The target is the PpiC domain of the chaperone SurA from Cupriavidus metallidurans: PTEFNVAQILVRVPEDASDAQKAQLKTKAEGLLKQVQGGADFAELAKANSEAPEASQGGSLGFREIGRLPAVFANAVVDLQPGAVVPEVLESANGFHVVKLVS

The starting design is a 65-residue minibinder: MSRRRRRRRRRRERRELLEEYIELFIFTAEAFGTLLENAPSEEQRRKIVEVMAERLGDIYRKIQQ

Backbone model:
Amino acid sequence: PTEFNVAQILVRVPEDASDAQKAQLKTKAEGLLKQVQGGADFAELAKANSEAPEASQGGSLGFREIGRLPAVFANAVVDLQPGAVVPEVLESANGFHVVKLVS
Amino acid sequence: MSRRRRRRRRRRERRELLEEYIELFIFTAEAFGTLLENAPSEEQRRKIVEVMAERLGDIYRKIQQ
């Protein structure tokens, strides 16, 4: 398929975050990743924790073409199986992301 | 490393970071656009716009630095 349903949990890193704050936020994102890997409901974790716009939707914005995804997401999901979670926390200028290929 | 080469390196790194901020700005704006299209009420649309303004503003400030 040429479209992917990608979901995220965003832990924002403010522009003025100290190195210590950034490390704490990365640890938070890694904890969320471990919870998902352990079977926690991704959508419920997104609703509770995500600072992305689609948090209330369970982290998903629906299907999008690969070219309309940020490169950091596209590169991470292109070879995943549907339902898989990217096995590492991804970093962007917005912060740290736990990312799942829903379908 | 000479002063001139460090200046060029910092300029390139700043440009690359700026491009990333712009990419994320556009992606974030598209995310809010989808939420607005699907909002079930005017009250929810107003709340979405308030959050949108805050989050896009944060990214915009990063672009300006």
């Amino acid at each position: 398929p040429t479209e992917f349903n990608v979901a995220q949990i965003l832990v924002r890193v403010p522009e003025d975050a100290s190195d210590a704050q950034k490390a704490q936020l990365k640890t938070k994102a890694e904890g969320l990743l471990k919870q998902v890997q352990g079977g926690a409901d991704f959508a419920e974790l997104a609703k509770a924790n995500s600072e992305a716009p689609e948090a209330s939707q369970g982290g998903s914005l629906g299907f999008r073409e690969i070219g309309r995804l940020p490169a950091v997401f596209a590169n991470a999901v292109v070879d995943l199986q549907p339902g898989a979670v990217v096995p590492e926390v991804l970093e962007s200028a917005n912060g740290f992301h736990v990312v799942k290929l829903v379908s | 490393m000479s002063r001139r080469r460090r200046r060029r390196r910092r300029r390139r790194e700043r440009r690359e970071l700026l491009e990333e901020y712009i990419e994320l700005f556009i992606f974030t704006a598209e995310a809010f656009g989808t939420l607005l299209e699907n909002a079930p009420s005017e009250e929810q649309r107003r709340k979405i716009v308030e959050v949108m303004a805050e989050r896009l503003g944060d990214i915009y400030r990063k672009i300006q630095q």

The site on the target is built largely from loops. Arg12 lies on a strand that leads into a loop bearing Val13, Pro14 and Glu15, while other loops present Glu51 and Pro53, Leu61 and Arg64, Leu69 and Pro70, and Ala93 and Asn94. The surface thus mixes charged groups with proline rings and other nonpolar side chains.

Structures and binding outcomes alike are computational estimates, and none has been measured. Each trial alters the best binder so far, called the baseline, and is judged against it.

The first trial, E54D/R55Q, outperforms the starting design in silico. The starting binder has no reliable placement on the target, whereas the variant docks with both changed residues, on its second helix, against target Arg12. Binder Asp54 makes a backbone hydrogen bond with that arginine, and binder Gln55 rests against it while hydrogen bonding to the backbone of target Glu51. Removing a positive charge beside Arg12 plausibly relieves repulsion, but this trial cannot separate the two changes. Both enter the baseline.

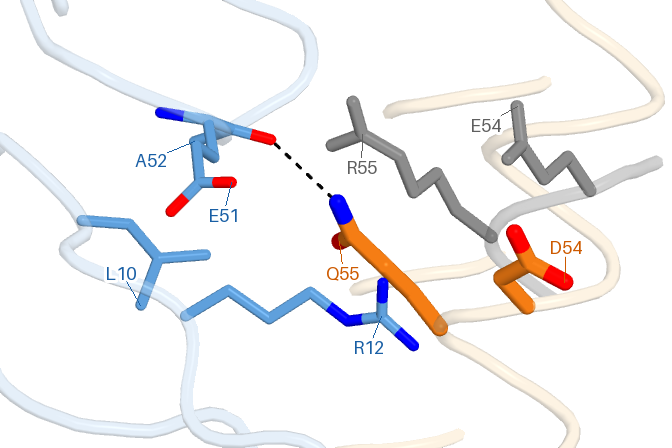
E54D/R55Q is shown with target Leu10, Arg12, Glu51 and Ala52, with old side chains in gray, new ones in orange and target residues in blue. In every panel, a dashed line is a polar contact in that particular model; the description keeps to bonds found in a majority of the models.

With Y21F, predicted binding is weaker. On the binder's first helix, either ring lies against target Ala93. Elsewhere, binder Asp54 gains a salt bridge to target Arg12 and binder Lys62 a hydrogen bond to the backbone of target Val13, while binder Leu24 leaves target Pro70. These mixed shifts do not explain the cost of removing the hydroxyl. Tyrosine stays.

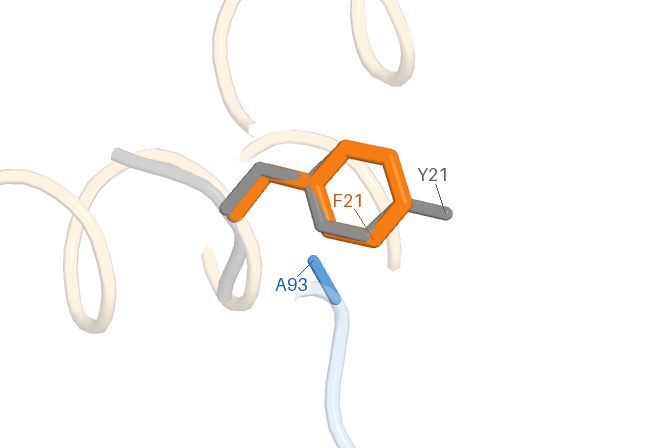
Y21F is shown beside target Ala93.

L35P underperforms the baseline by a wide margin in silico. Binder Leu35, on the first helix, sits against target Pro53, and with proline in its place the binder has no dependable pose. Proline lacks the amide hydrogen needed for helical hydrogen bonding, so a distorted helix is the likely cause. The change is dropped.

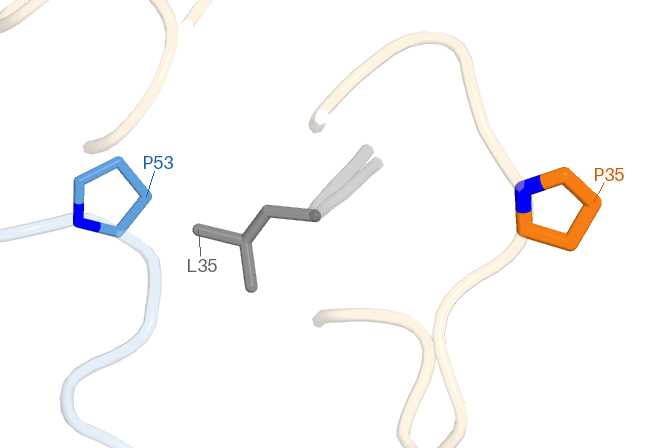
L35P is laid onto the earlier design's pose beside target Pro53.

Predicted binding weakens with D58Y. Binder Asp58, on the second helix, forms a salt bridge with target Arg12, fits against target Pro14 and Glu15, and hydrogen bonds to the Glu15 backbone. The tyrosine variant cannot be placed with confidence, probably because a bulky neutral ring cannot replace a compact carboxylate in this polar niche. Aspartate is retained.

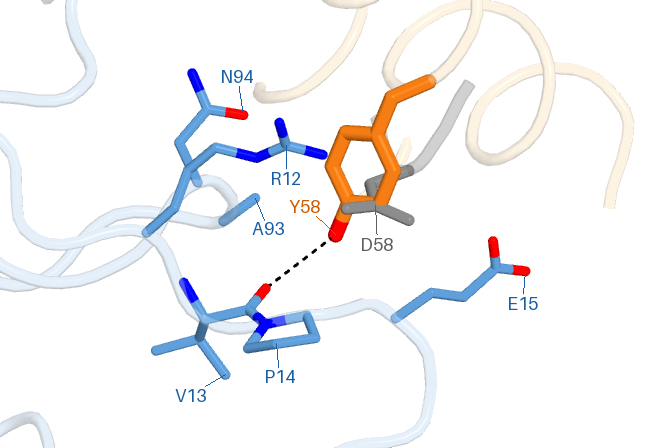
D58Y appears among target Arg12, Val13, Pro14, Glu15, Ala93 and Asn94.

L35K gives stronger predicted binding. Lysine keeps the contact that leucine makes with target Pro53 and adds a hydrogen bond to its backbone. The side chain seems suited to both tasks, with methylene groups for the ring and an amine for the carbonyl. Meanwhile, target Asn94 exchanges a hydrogen bond with binder Thr28 for one with binder Gln55, and binder Leu24 withdraws from target Pro70 and Asn94. Lys35 joins the baseline.

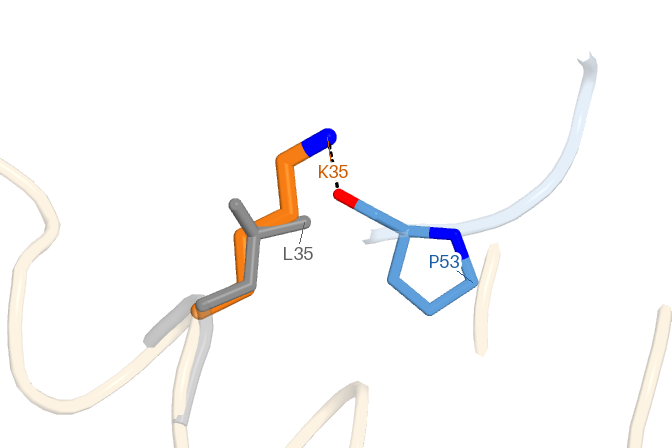
L35K is shown next to target Pro53.

E30M leaves predicted binding about the same. In this baseline, Glu30 on the binder's first helix only grazes target Arg64, and methionine finds no lasting partner, so there appears to be little to lose. The contacts around target Pro70 and Asn94 revert to their previous arrangement. The change is not adopted.

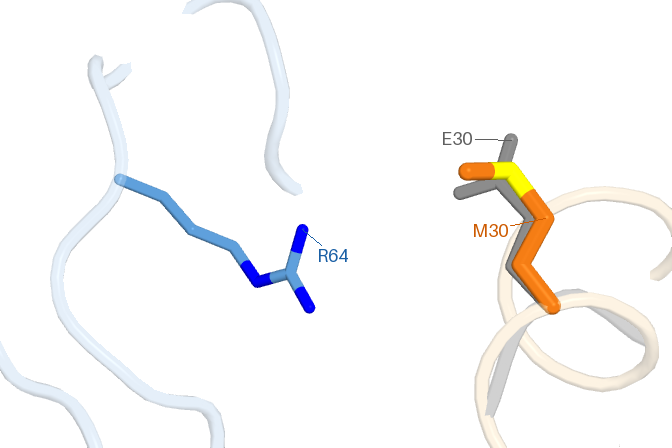
E30M is shown with target Arg64.

F32M makes predicted binding far weaker. Binder Phe32, on the first helix, presses against target Pro53, and the methionine variant has no well-defined bound position. Aromatic faces pair favorably with proline rings, an interaction that a flexible chain presumably cannot reproduce despite being hydrophobic. Phenylalanine stays.

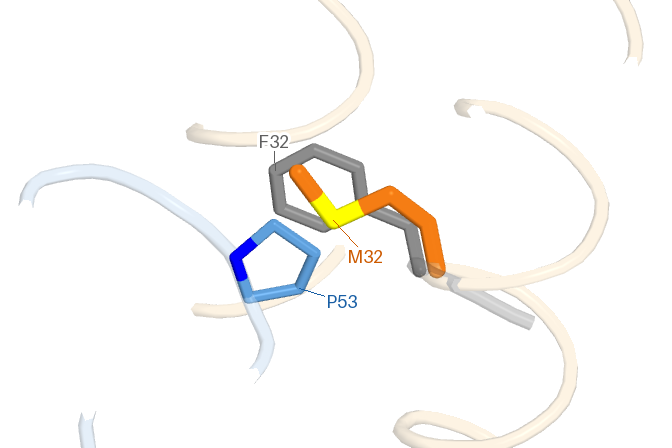
F32M appears beside target Pro53.

I59W underperforms heavily in silico. Binder Ile59, on the second helix, touches target Ala93, whereas tryptophan lies against target Asn94. Binder Lys62 loses its packing with Ala93, and binder Gln55 its hydrogen bond to Asn94. New contacts from binder Leu24, Thr28 and Asp54 do not compensate. The indole may be too large to let the helix seat properly on this loop, and isoleucine is kept.

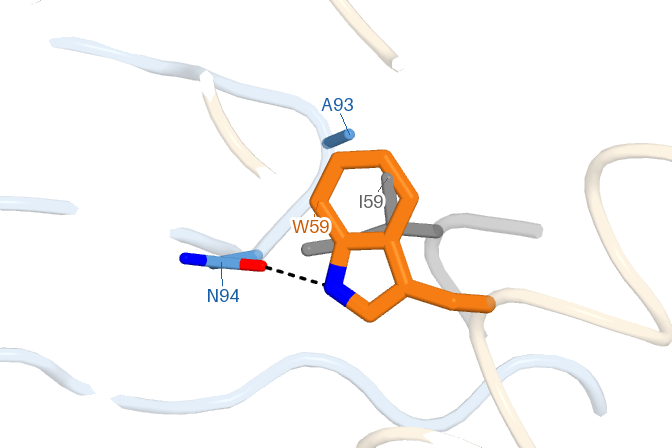
I59W is shown with target Ala93 and Asn94.

A31L outperforms the baseline in silico. Alanine at this first-helix position reaches only target Pro53, while leucine spans target Pro53 and Leu61. Further packing appears between binder Leu24 and target Asn94, binder Phe27 and target Leu69, and binder Lys62 and target Glu15. The larger side chain probably fills a nonpolar gap that a methyl group leaves open. Leu31 is carried forward.

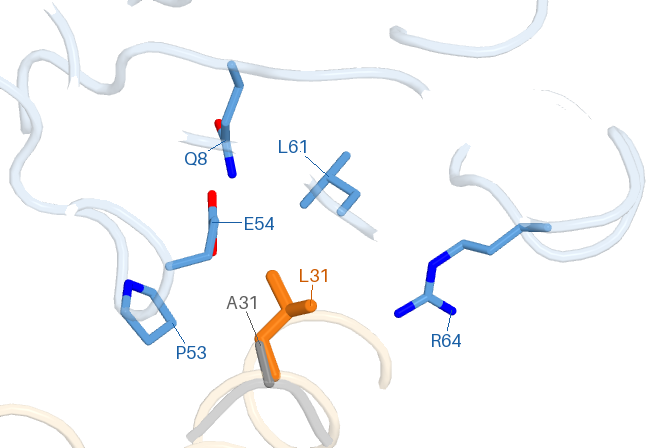
A31L appears among target Gln8, Pro53, Glu54, Leu61 and Arg64.

T28N roughly matches the baseline in silico. Threonine, on the binder's first helix, just brushes target Asn94, and asparagine forms a hydrogen bond with it. Binder Leu24 also regains target Pro70. On the second helix, however, binder Asp54, Ile59 and Lys62 lose contacts with target Arg12, Asn94 and Glu15, respectively. Gains and losses seem to cancel, and threonine remains.

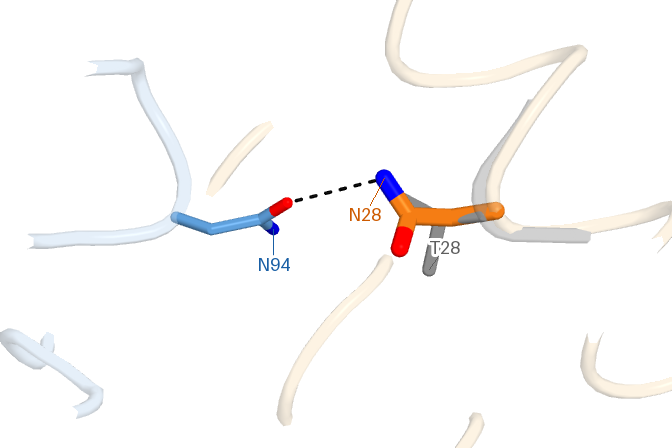
T28N is shown beside target Asn94.

With D54E, predicted binding is stronger. The backbone hydrogen bond between binder Asp54 and target Arg12 gives way to a salt bridge, plausibly because the extra methylene brings the carboxylate within easier reach. The gain comes even though binder Phe27 loses target Phe73, and binder Lys62 loses its packing with target Glu15 and its hydrogen bond to the backbone of target Ala93. Glutamate, the starting residue, returns to the baseline, which suggests that R55Q is the useful half of the first trial.

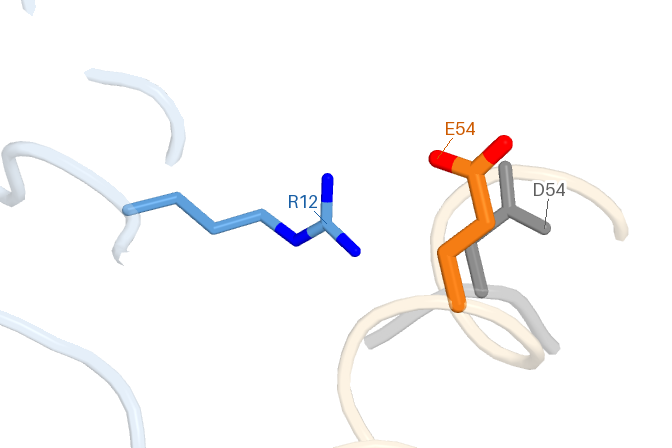
D54E is shown with target Arg12.

The pair K35L/E54D underperforms in silico. Binder Leu35 still meets target Pro53 but cannot hydrogen bond to its backbone, and binder Asp54 makes only glancing contact with target Arg12 in place of the salt bridge. Two polar links disappear together, so their separate costs are unresolved here. Neither change is kept.

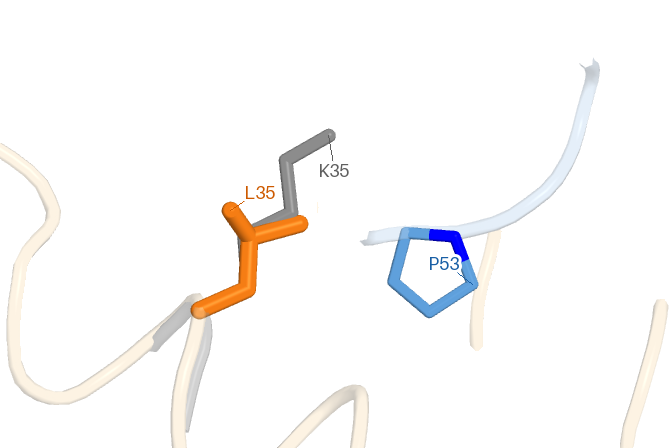
K35L, from the K35L/E54D pair, is shown beside target Pro53.

K35L alone also weakens predicted binding. Packing against target Pro53 persists, and the only contact lost is the hydrogen bond to its backbone. This supports the inference that the amine gives lysine its advantage, and the baseline stands.

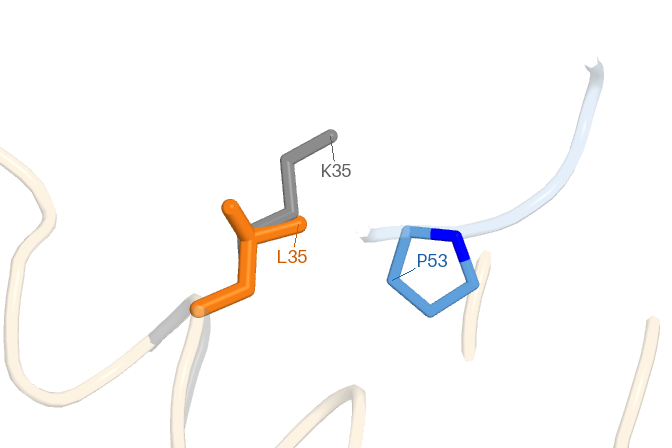
The single change K35L is shown beside target Pro53.

For R5S/K35L, predicted binding is again weaker. Neither arginine nor serine at binder position 5, early in the first helix, engages the target consistently, while binder Leu35 once more lacks the hydrogen bond to target Pro53. The result resembles that of K35L alone, and the pair is discarded.

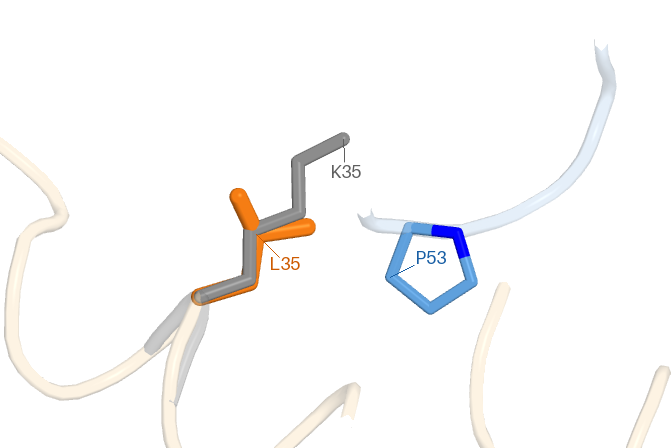
K35L, from the R5S/K35L pair, is shown beside target Pro53.

R5S by itself makes no appreciable difference in silico. With either residue, the position lies outside the interface, which points to K35L as the source of the preceding loss. The baseline keeps arginine.

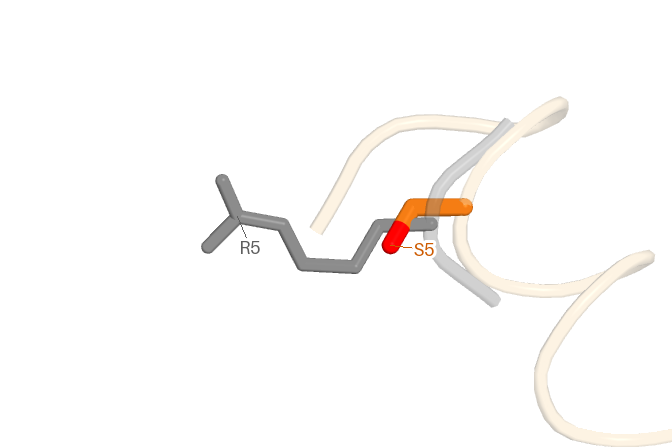
R5S is shown with no target residue near enough to draw.

K35I makes predicted binding much weaker. Like leucine, isoleucine touches target Pro53 without the backbone hydrogen bond, and binder Leu24 picks up target Pro70. The contacts do not explain why the penalty exceeds that for leucine, although a beta-branched side chain may sit less comfortably in the helix. Lysine is retained.

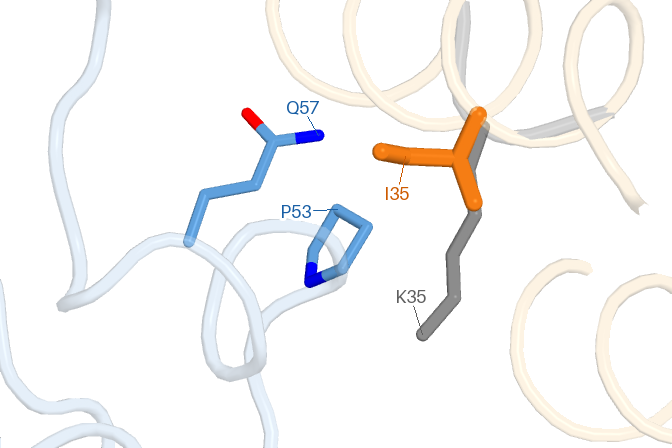
K35I appears with target Pro53 and Gln57.

F27N underperforms severely in silico. Binder Phe27, on the first helix, nestles among target Leu61, Arg64, Leu69 and Pro70, and the asparagine variant yields no trustworthy pose. A small polar amide is unlikely to cover this broad, mostly nonpolar patch, so the ring appears to be an anchor. Phenylalanine stays.

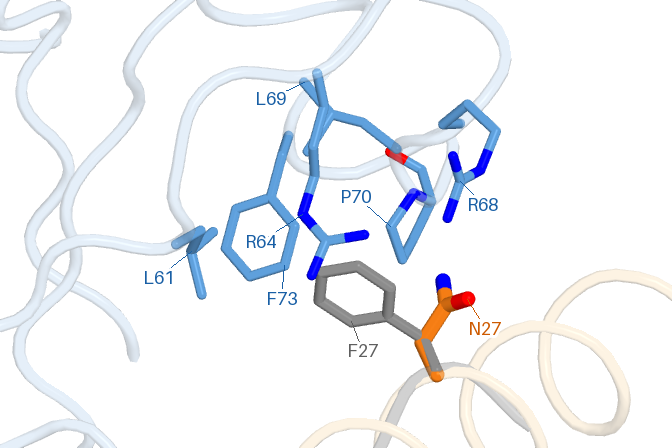
F27N is laid onto the earlier design's pose among target Leu61, Arg64, Arg68, Leu69, Pro70 and Phe73.

The best design overall carries A31L/L35K/R55Q, has a confidently predicted interface and far outperforms the starting design in silico: MSRRRRRRRRRRERRELLEEYIELFIFTAELFGTKLENAPSEEQRRKIVEVMAEQLGDIYRKIQQ

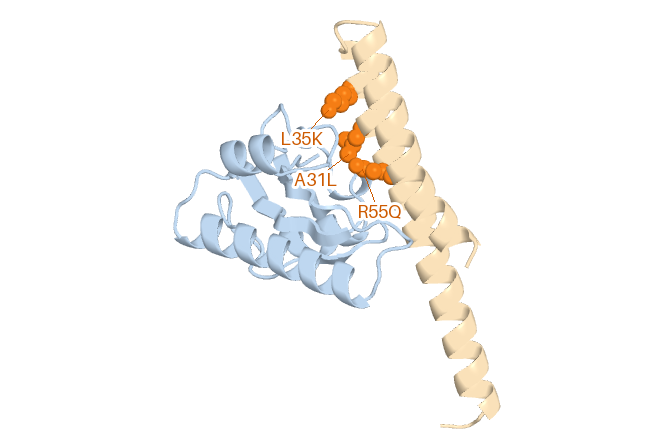
The whole final complex is shown with the target in pale blue, the binder in pale orange and the side chains that differ from the start as orange spheres.

The predictions favor a binder whose first helix covers the target's nonpolar patches. That calls for an aromatic ring at binder position 27 against target Leu61, Leu69 and Pro70, another at 32 against target Pro53, and a leucine at 31 spanning target Pro53 and Leu61. At binder position 35, lysine does best of the residues tried, apparently because it both packs and donates a hydrogen bond. Tyrosine is preferred to phenylalanine at 21, for unclear reasons.

On the second helix, the predictions favor surrounding target Arg12 with binder Glu54, Asp58 and a neutral Gln55, and keeping a moderately sized Ile59 against the target's Ala93 and Asn94. Binder positions 5, 28 and 30 tolerate the changes tried, although in the final model binder Glu30 forms salt bridges with target Arg64 and Arg68 whose value is untested. The choices to avoid in the binder are proline or a purely aliphatic residue at 35, loss of the ring at 27 or 32, large aromatics at 58 or 59, and probably a positive charge at 55.